# Fitting a helical minibinder to FliW

This site on the flagellar assembly factor FliW from Cytobacillus posed a mixed chemical problem. Aromatic and aliphatic side chains, many of them on loops, lay alongside charged residues and backbone groups, so a binder had to cover a greasy surface while accommodating its polar neighbours.

Target sequence: MKIETKYQGTVEVSSEQHLHFPVGLPGFPEEQQYVLLPFLEELPYFILQSINTAELAFVVVDPYAFFADYEFQLNEASQHALQIEQPEDVATFVILTLKEPFKSSTANLQGPLVINMKKRMGKQLVLNDARYKTKHPLFQLMEEDASCSY

Starting binder, 63 residues: PTLEEIKREAERVIEGFSPEKRRRARRDLEDLVRRMRRAGADKGDSRLARVYIQLFLIAEMIQ

The binder met FliW mainly through helix 3, with support from helix 2. Every structure and binding outcome here came from computation, and none was measured. Each variant was made from the best design so far, called the parent.

## Helices 2 and 3 against the aromatic surface

With phenylalanine 56 to isoleucine and alanine 59 to methionine, predicted binding worsened sharply. In the parent, both helix 3 residues lay against the target's Phe102, and Ala59 also touched its Leu98. The variant could not be placed reliably. Methionine may have crowded a space suited to alanine, but the two mutations were not separated.

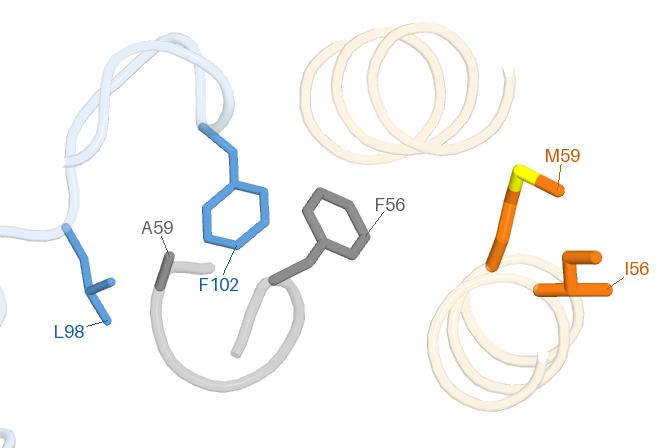
Alanine 59 to methionine and phenylalanine 56 to isoleucine, laid onto the parent's pose, with old side chains gray, new ones orange, and target Leu98 and Phe102 blue. Only one of the repeated predictions is pictured each time, with dashes for its possible hydrogen bonds; only those that persist from model to model count as bonds in the text.

The variant with arginine 38 to histidine and phenylalanine 56 to tyrosine was expected to bind about as well as the parent, which was retained. Neither residue at position 38, on helix 2, held a steady contact. Tyr56 still met the target's Phe102, so the extra hydroxyl seemed tolerated.

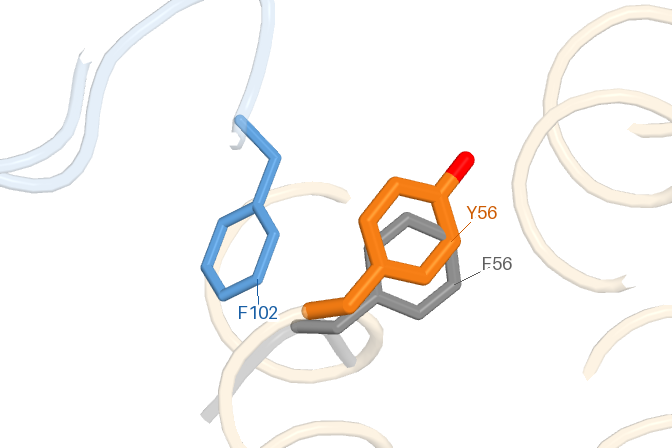
Phenylalanine 56 to tyrosine, beside target Phe102.

Leucine 32 to serine impaired predicted binding. The leucine, on helix 2, had rested on the target's Phe139, and the variant gave no dependable pose. A small polar side chain was probably a poor partner for that ring.

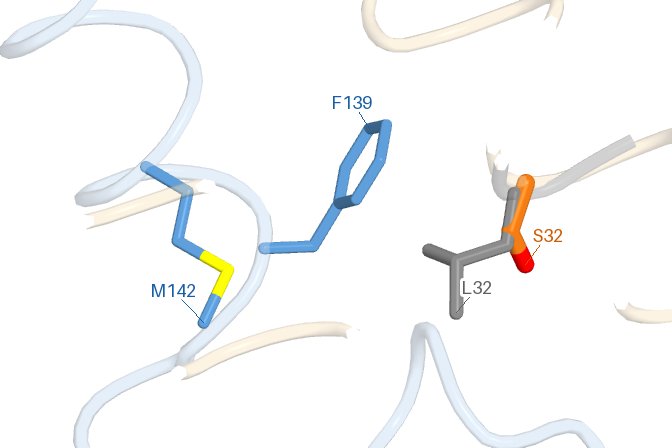
Leucine 32 to serine, with target Phe139 and Met142.

Modelled binding with tyrosine 52 to aspartate and isoleucine 58 to tyrosine fell steeply. On helix 3, Tyr52 had touched the target's Phe66, Leu138 and Phe139 and hydrogen-bonded to the Leu138 backbone, while Ile58 had met its Phe39, Tyr45 and Leu98. No trustworthy complex emerged, and either a buried charge or an oversized ring could have been responsible.

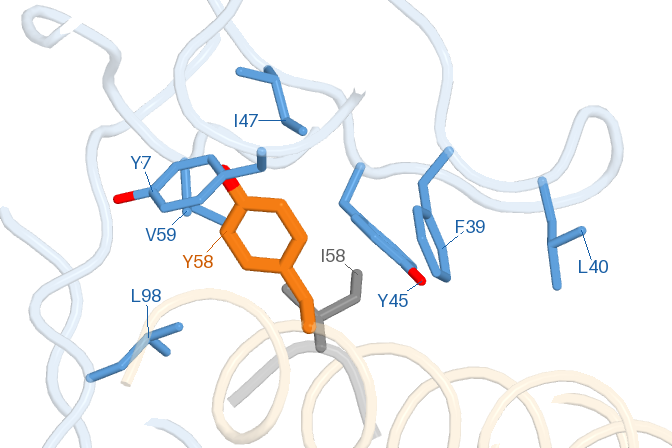
Isoleucine 58 to tyrosine, among target Phe39, Leu40, Tyr45 and Leu98.

The variant with tyrosine 52 to histidine and isoleucine 62 to methionine was predicted to bind far less avidly than the parent. It put a smaller, more polar ring at 52 and altered the residue that had met the target's Tyr7 near the end of helix 3. Its placement was too uncertain to show which mattered.

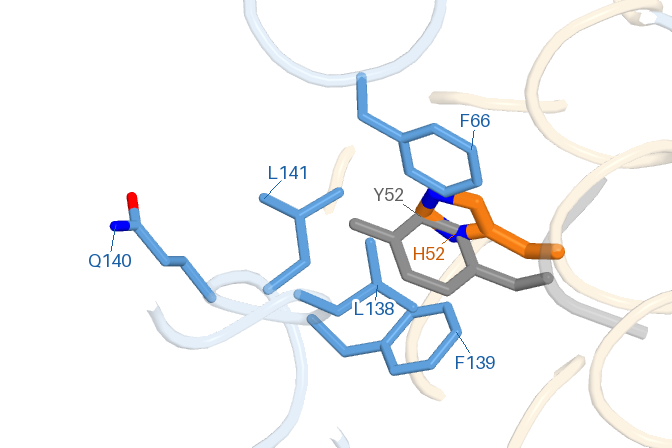
Tyrosine 52 to histidine, near target Phe66, Leu138 and Phe139.

Valine 51 to proline with leucine 55 to proline severely impaired computed binding. Both original residues had contacted the target's Tyr45 and Phe66, with Leu55 also reaching its Leu96 and Phe102. No convincing pose remained. Proline lacks the amide hydrogen that a helix needs, so two of them a turn apart probably distorted helix 3.

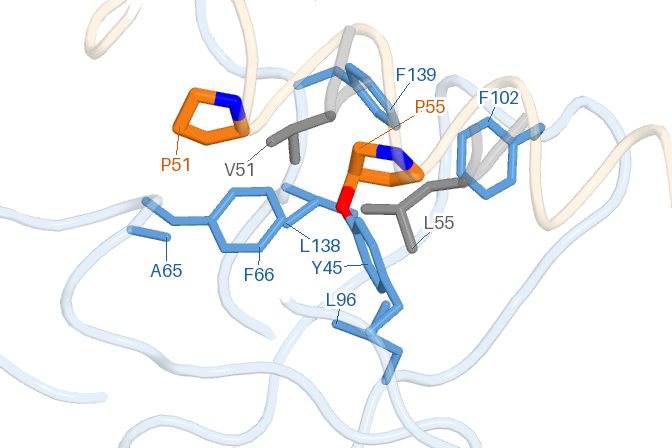
Valine 51 to proline and leucine 55 to proline, with target Tyr45, Phe66, Leu96 and Phe102.

## The middle of helix 3

Predicted binding with glutamine 54 to methionine worsened. The glutamine had lain against the target's Leu40 and Leu43, which might have been expected to suit methionine. The variant had no reliable pose, and the old contacts did not explain the loss.

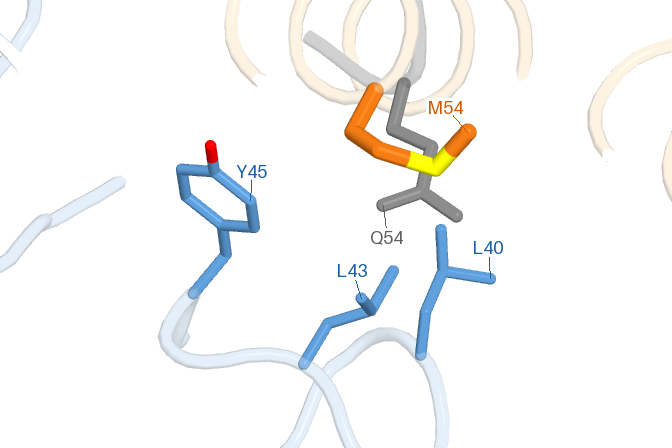
Glutamine 54 to methionine, near target Leu40, Leu43 and Tyr45.

The valine 51 to arginine variant was expected to bind much more avidly, and it became the parent. Valine had simply rested against the target's Tyr45 and Phe66. Arginine lay along Ala65 and Phe66, hydrogen-bonded to the Ala65 backbone, and used its own backbone to bond to Tyr45. Its long stem and polar tip apparently supplied packing and hydrogen bonding together. The binder's Gln54 also gained a bond to Tyr45, although its Ile58 lost touch with target Leu98.

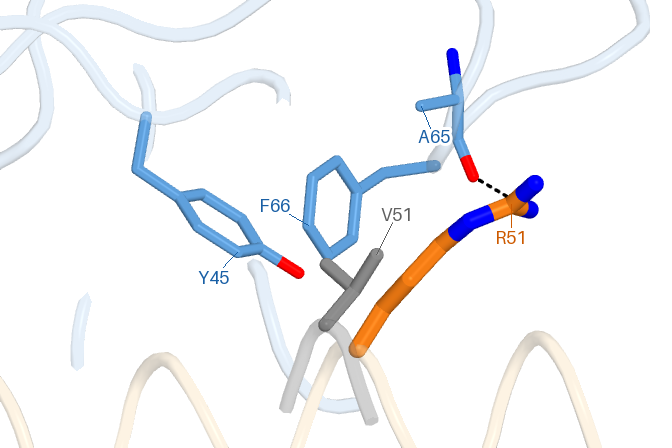
Valine 51 to arginine, with target Tyr45, Ala65 and Phe66.

Phenylalanine 56 to leucine left predicted binding essentially unchanged, and the parent stayed. Leucine still covered the target's Phe102, suggesting that a ring was unnecessary. Helix 2 gained contacts with the target loop from Glu100 to Phe102, while the binder's Tyr52 lost its bond to Leu138 and its contact with Phe139.

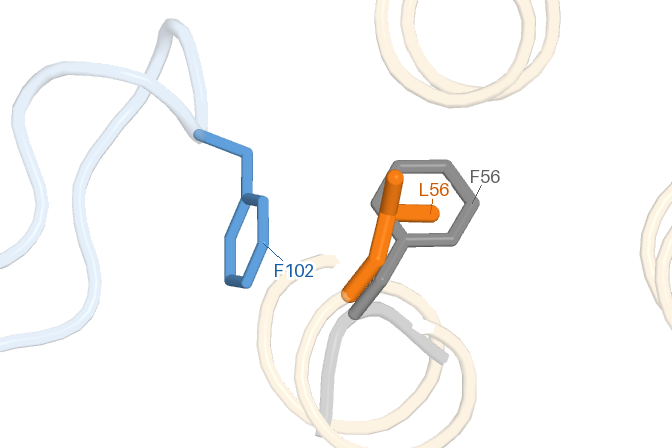
Phenylalanine 56 to leucine, against target Phe102.

## The charged loop at Glu100 and Lys103

Computed binding with arginine 35 to serine and glutamate 60 to phenylalanine improved, and both mutations were carried forward. Each original residue had faced a like charge on the target: Arg35, on helix 2, near Lys103, and Glu60, on helix 3, near Glu100. Ser35 now hydrogen-bonded to Lys103 and touched Phe139, while Phe60 leaned on Glu100. The binder's Asp28 also bonded to the target's Phe102 backbone. Relief of repulsion was a plausible cause, though neither mutation was tested alone.

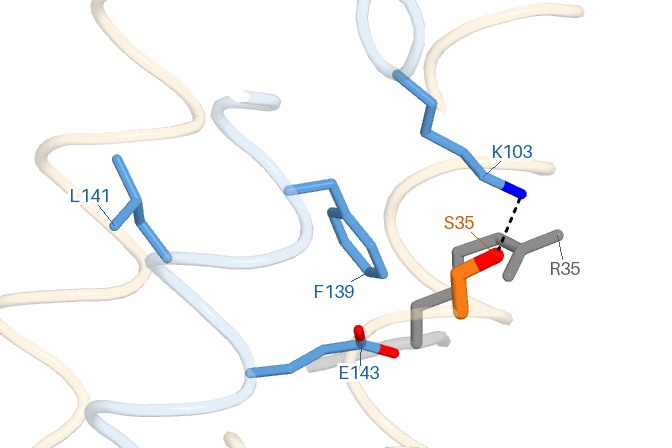
Arginine 35 to serine, with target Lys103, Phe139, Leu141 and Glu143.

## Around Tyr45, Phe66 and Phe139

The variant with phenylalanine 17 to isoleucine and glutamine 54 to leucine was predicted to bind far less avidly than the new parent. Leu54 still touched the target's Tyr45 but could not hydrogen-bond to it, and the binder's Asp28 lost its bond to Phe102. Position 17, in a binder loop, had no steady target contact before or after, though an effect on the fold remained possible.

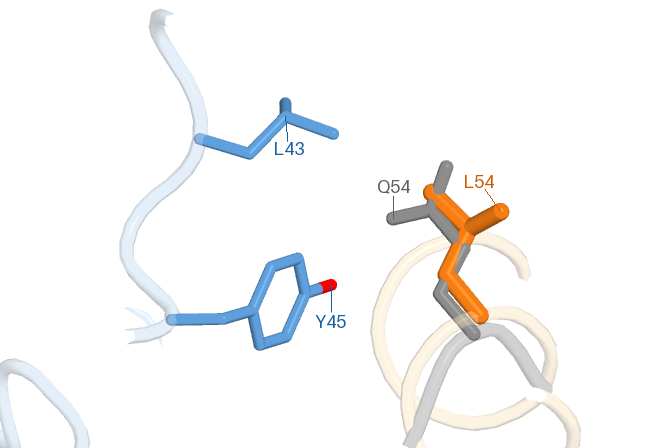
Glutamine 54 to leucine, beside target Leu43 and Tyr45.

Arginine 51 to leucine with alanine 59 to valine greatly impaired modelled binding. Leu51 kept the backbone bond to the target's Tyr45 and touched Pro44 and Phe66, but the bond to Ala65 was gone. Val59 retained target Leu98 and added Glu100. The missing bond, extra bulk at 59, or both could have accounted for the drop.

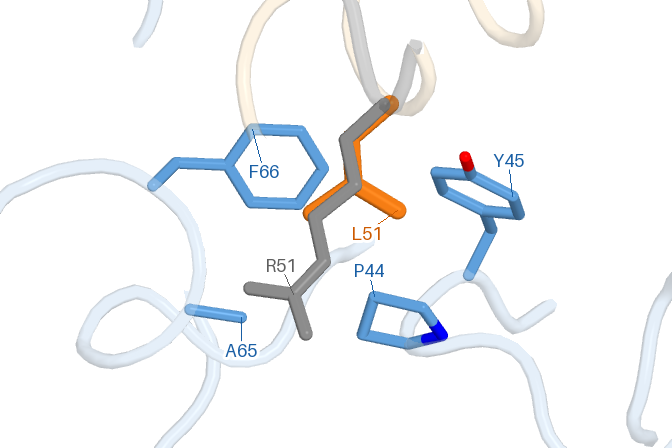
Arginine 51 to leucine, with target Pro44, Tyr45, Ala65 and Phe66.

With glutamine 54 to serine and phenylalanine 60 to methionine, predicted binding worsened. Ser54 touched the target's Tyr45 without hydrogen-bonding to it, perhaps because it was too short. Met60 did not maintain the contact with target Glu100, and helix 2 lost contacts with the same loop, so the cost may have been shared.

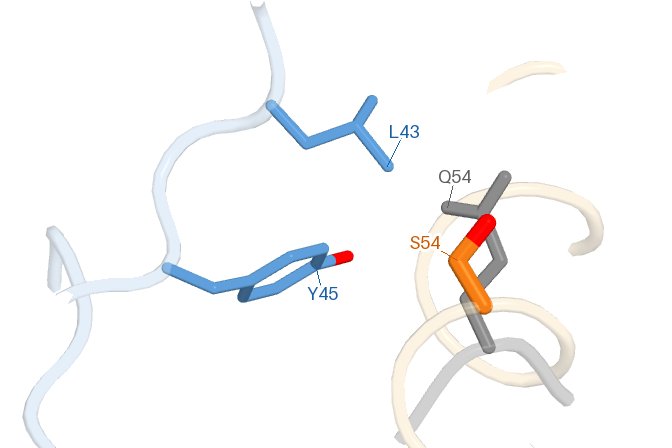
Glutamine 54 to serine, near target Leu43 and Tyr45.

The variant with alanine 41 to tryptophan and arginine 51 to tryptophan was expected to bind less avidly than the parent. In a binder loop, Ala41 had only grazed the target's Met142, whereas Trp41 lay against both Leu141 and Met142. Trp51 covered target Pro44, Ala65 and Phe66 but made neither of arginine's hydrogen bonds, and the end of helix 3 lost contact with Phe39. The added bulk apparently did not repay those losses.

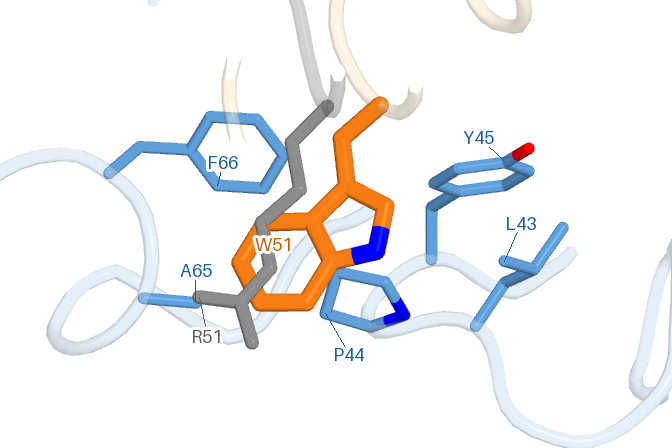
Arginine 51 to tryptophan, among target Pro44, Tyr45, Ala65 and Phe66.

Binding-wise, the tyrosine 52 to leucine variant was predicted to be about unchanged, and it was not kept. Leucine preserved the contacts with the target's Phe66, Leu138 and Met142 and added Phe102, although helix 2 lost some loop contacts. Hydrophobic packing therefore seemed to matter more here than the tyrosine hydroxyl.

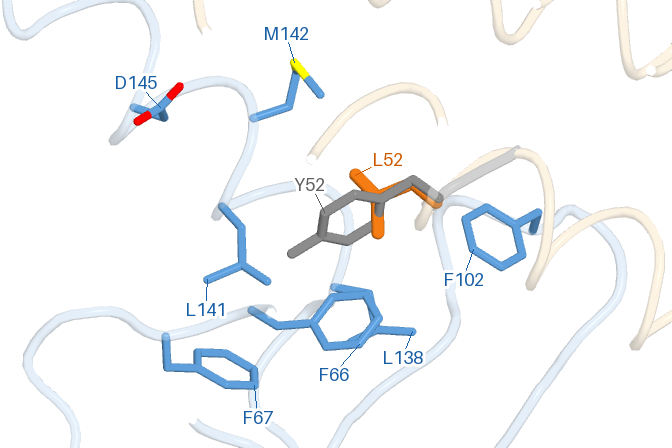
Tyrosine 52 to leucine, with target Phe66, Phe102, Leu138 and Met142.

Computed binding with leucine 32 to glutamine worsened greatly. Leucine had bridged the target's Phe102 and Phe139, whereas glutamine touched only Phe102, and the binder's Met36 lost Phe139 as well. Together with the earlier serine, this argued that position 32 needed a nonpolar side chain.

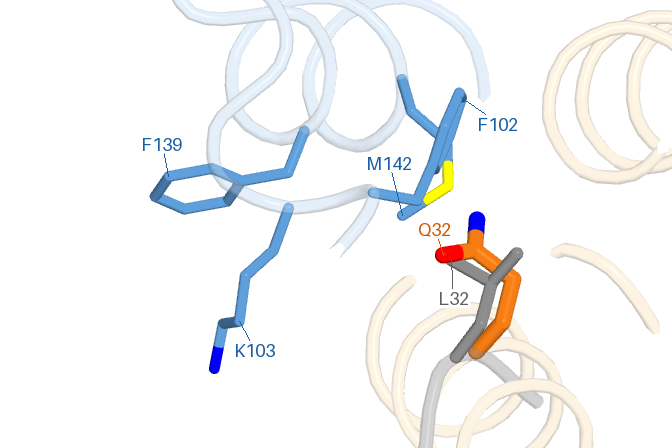
Leucine 32 to glutamine, with target Phe102, Lys103, Phe139 and Met142.

The variant with arginine 51 to phenylalanine and tyrosine 52 to isoleucine was predicted to bind much less avidly than the parent. Phe51 met the target's Tyr45, Val61 and Phe66 and kept the backbone bond to Tyr45, but offered none to Ala65. Ile52 touched only target Phe102, giving up Phe66, Leu138 and Met142. Either loss could have been costly.

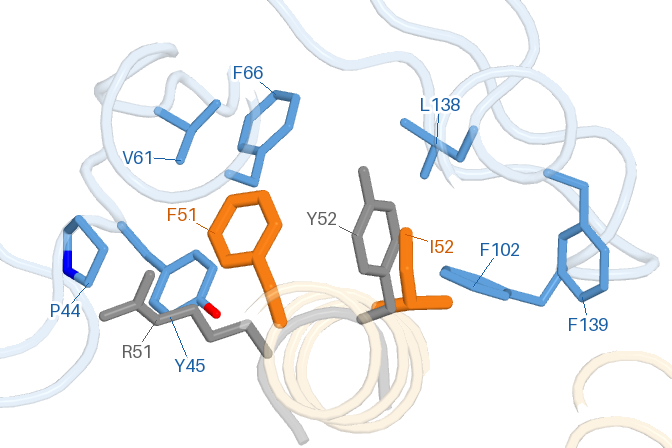
Arginine 51 to phenylalanine and tyrosine 52 to isoleucine, with target Tyr45, Val61, Phe66, Phe102 and Leu138.

Glutamine 54 to aspartate with phenylalanine 56 to leucine improved predicted binding, and both were kept. Asp54 preserved the packing and hydrogen bond with the target's Tyr45, Leu56 stayed on its Phe102, and the binder's Asp28 gained a contact with Phe102. A carboxylate may have accepted the hydrogen bond more strongly than an amide. Leu56 alone had been neutral, but in an earlier parent, so the gain could not be firmly assigned to aspartate.

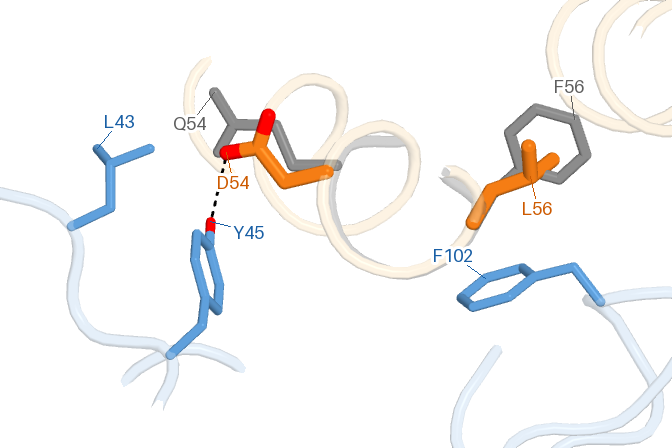
Glutamine 54 to aspartate and phenylalanine 56 to leucine, with target Leu43, Tyr45 and Phe102.

## The whole interface

That last variant was the best overall and was predicted to bind far better than the start, with a confidently modelled interface. It differed from the start by Ser35, Arg51, Asp54, Leu56 and Phe60.

Final binder: PTLEEIKREAERVIEGFSPEKRRRARRDLEDLVRSMRRAGADKGDSRLARRYIDLLLIAFMIQ

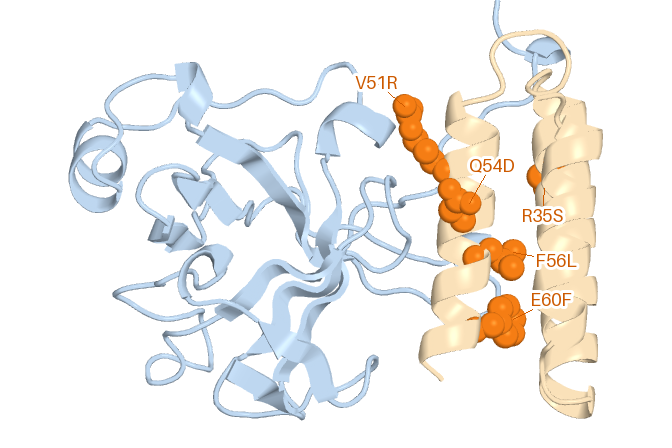
The final complex, with the target pale blue, the binder pale orange, and side chains that differ from the start as orange spheres.

The predictions favored a hydrophobic core on the binder: Leu32 against the target's Phe102 and Phe139, tyrosine or leucine at 52 against Phe66 and Leu138, and an aromatic residue or leucine at 56 against Phe102. The binder's Leu55, Ile58, Ala59 and Ile62 completed that face, although they were only ever mutated in pairs of changes.

Around the core, the models preferred well-placed polar groups: arginine at 51 to reach the target's Ala65 backbone, and aspartate or glutamine at 54 to bond with its Tyr45. They also favored the uncharged pair Ser35 and Phe60 over like charges facing the target's Lys103 and Glu100. They disfavored polar residues at 32, prolines within helix 3, and variants that put a hydrophobic side chain at 51 or 54, however greasy the neighbouring surface looked.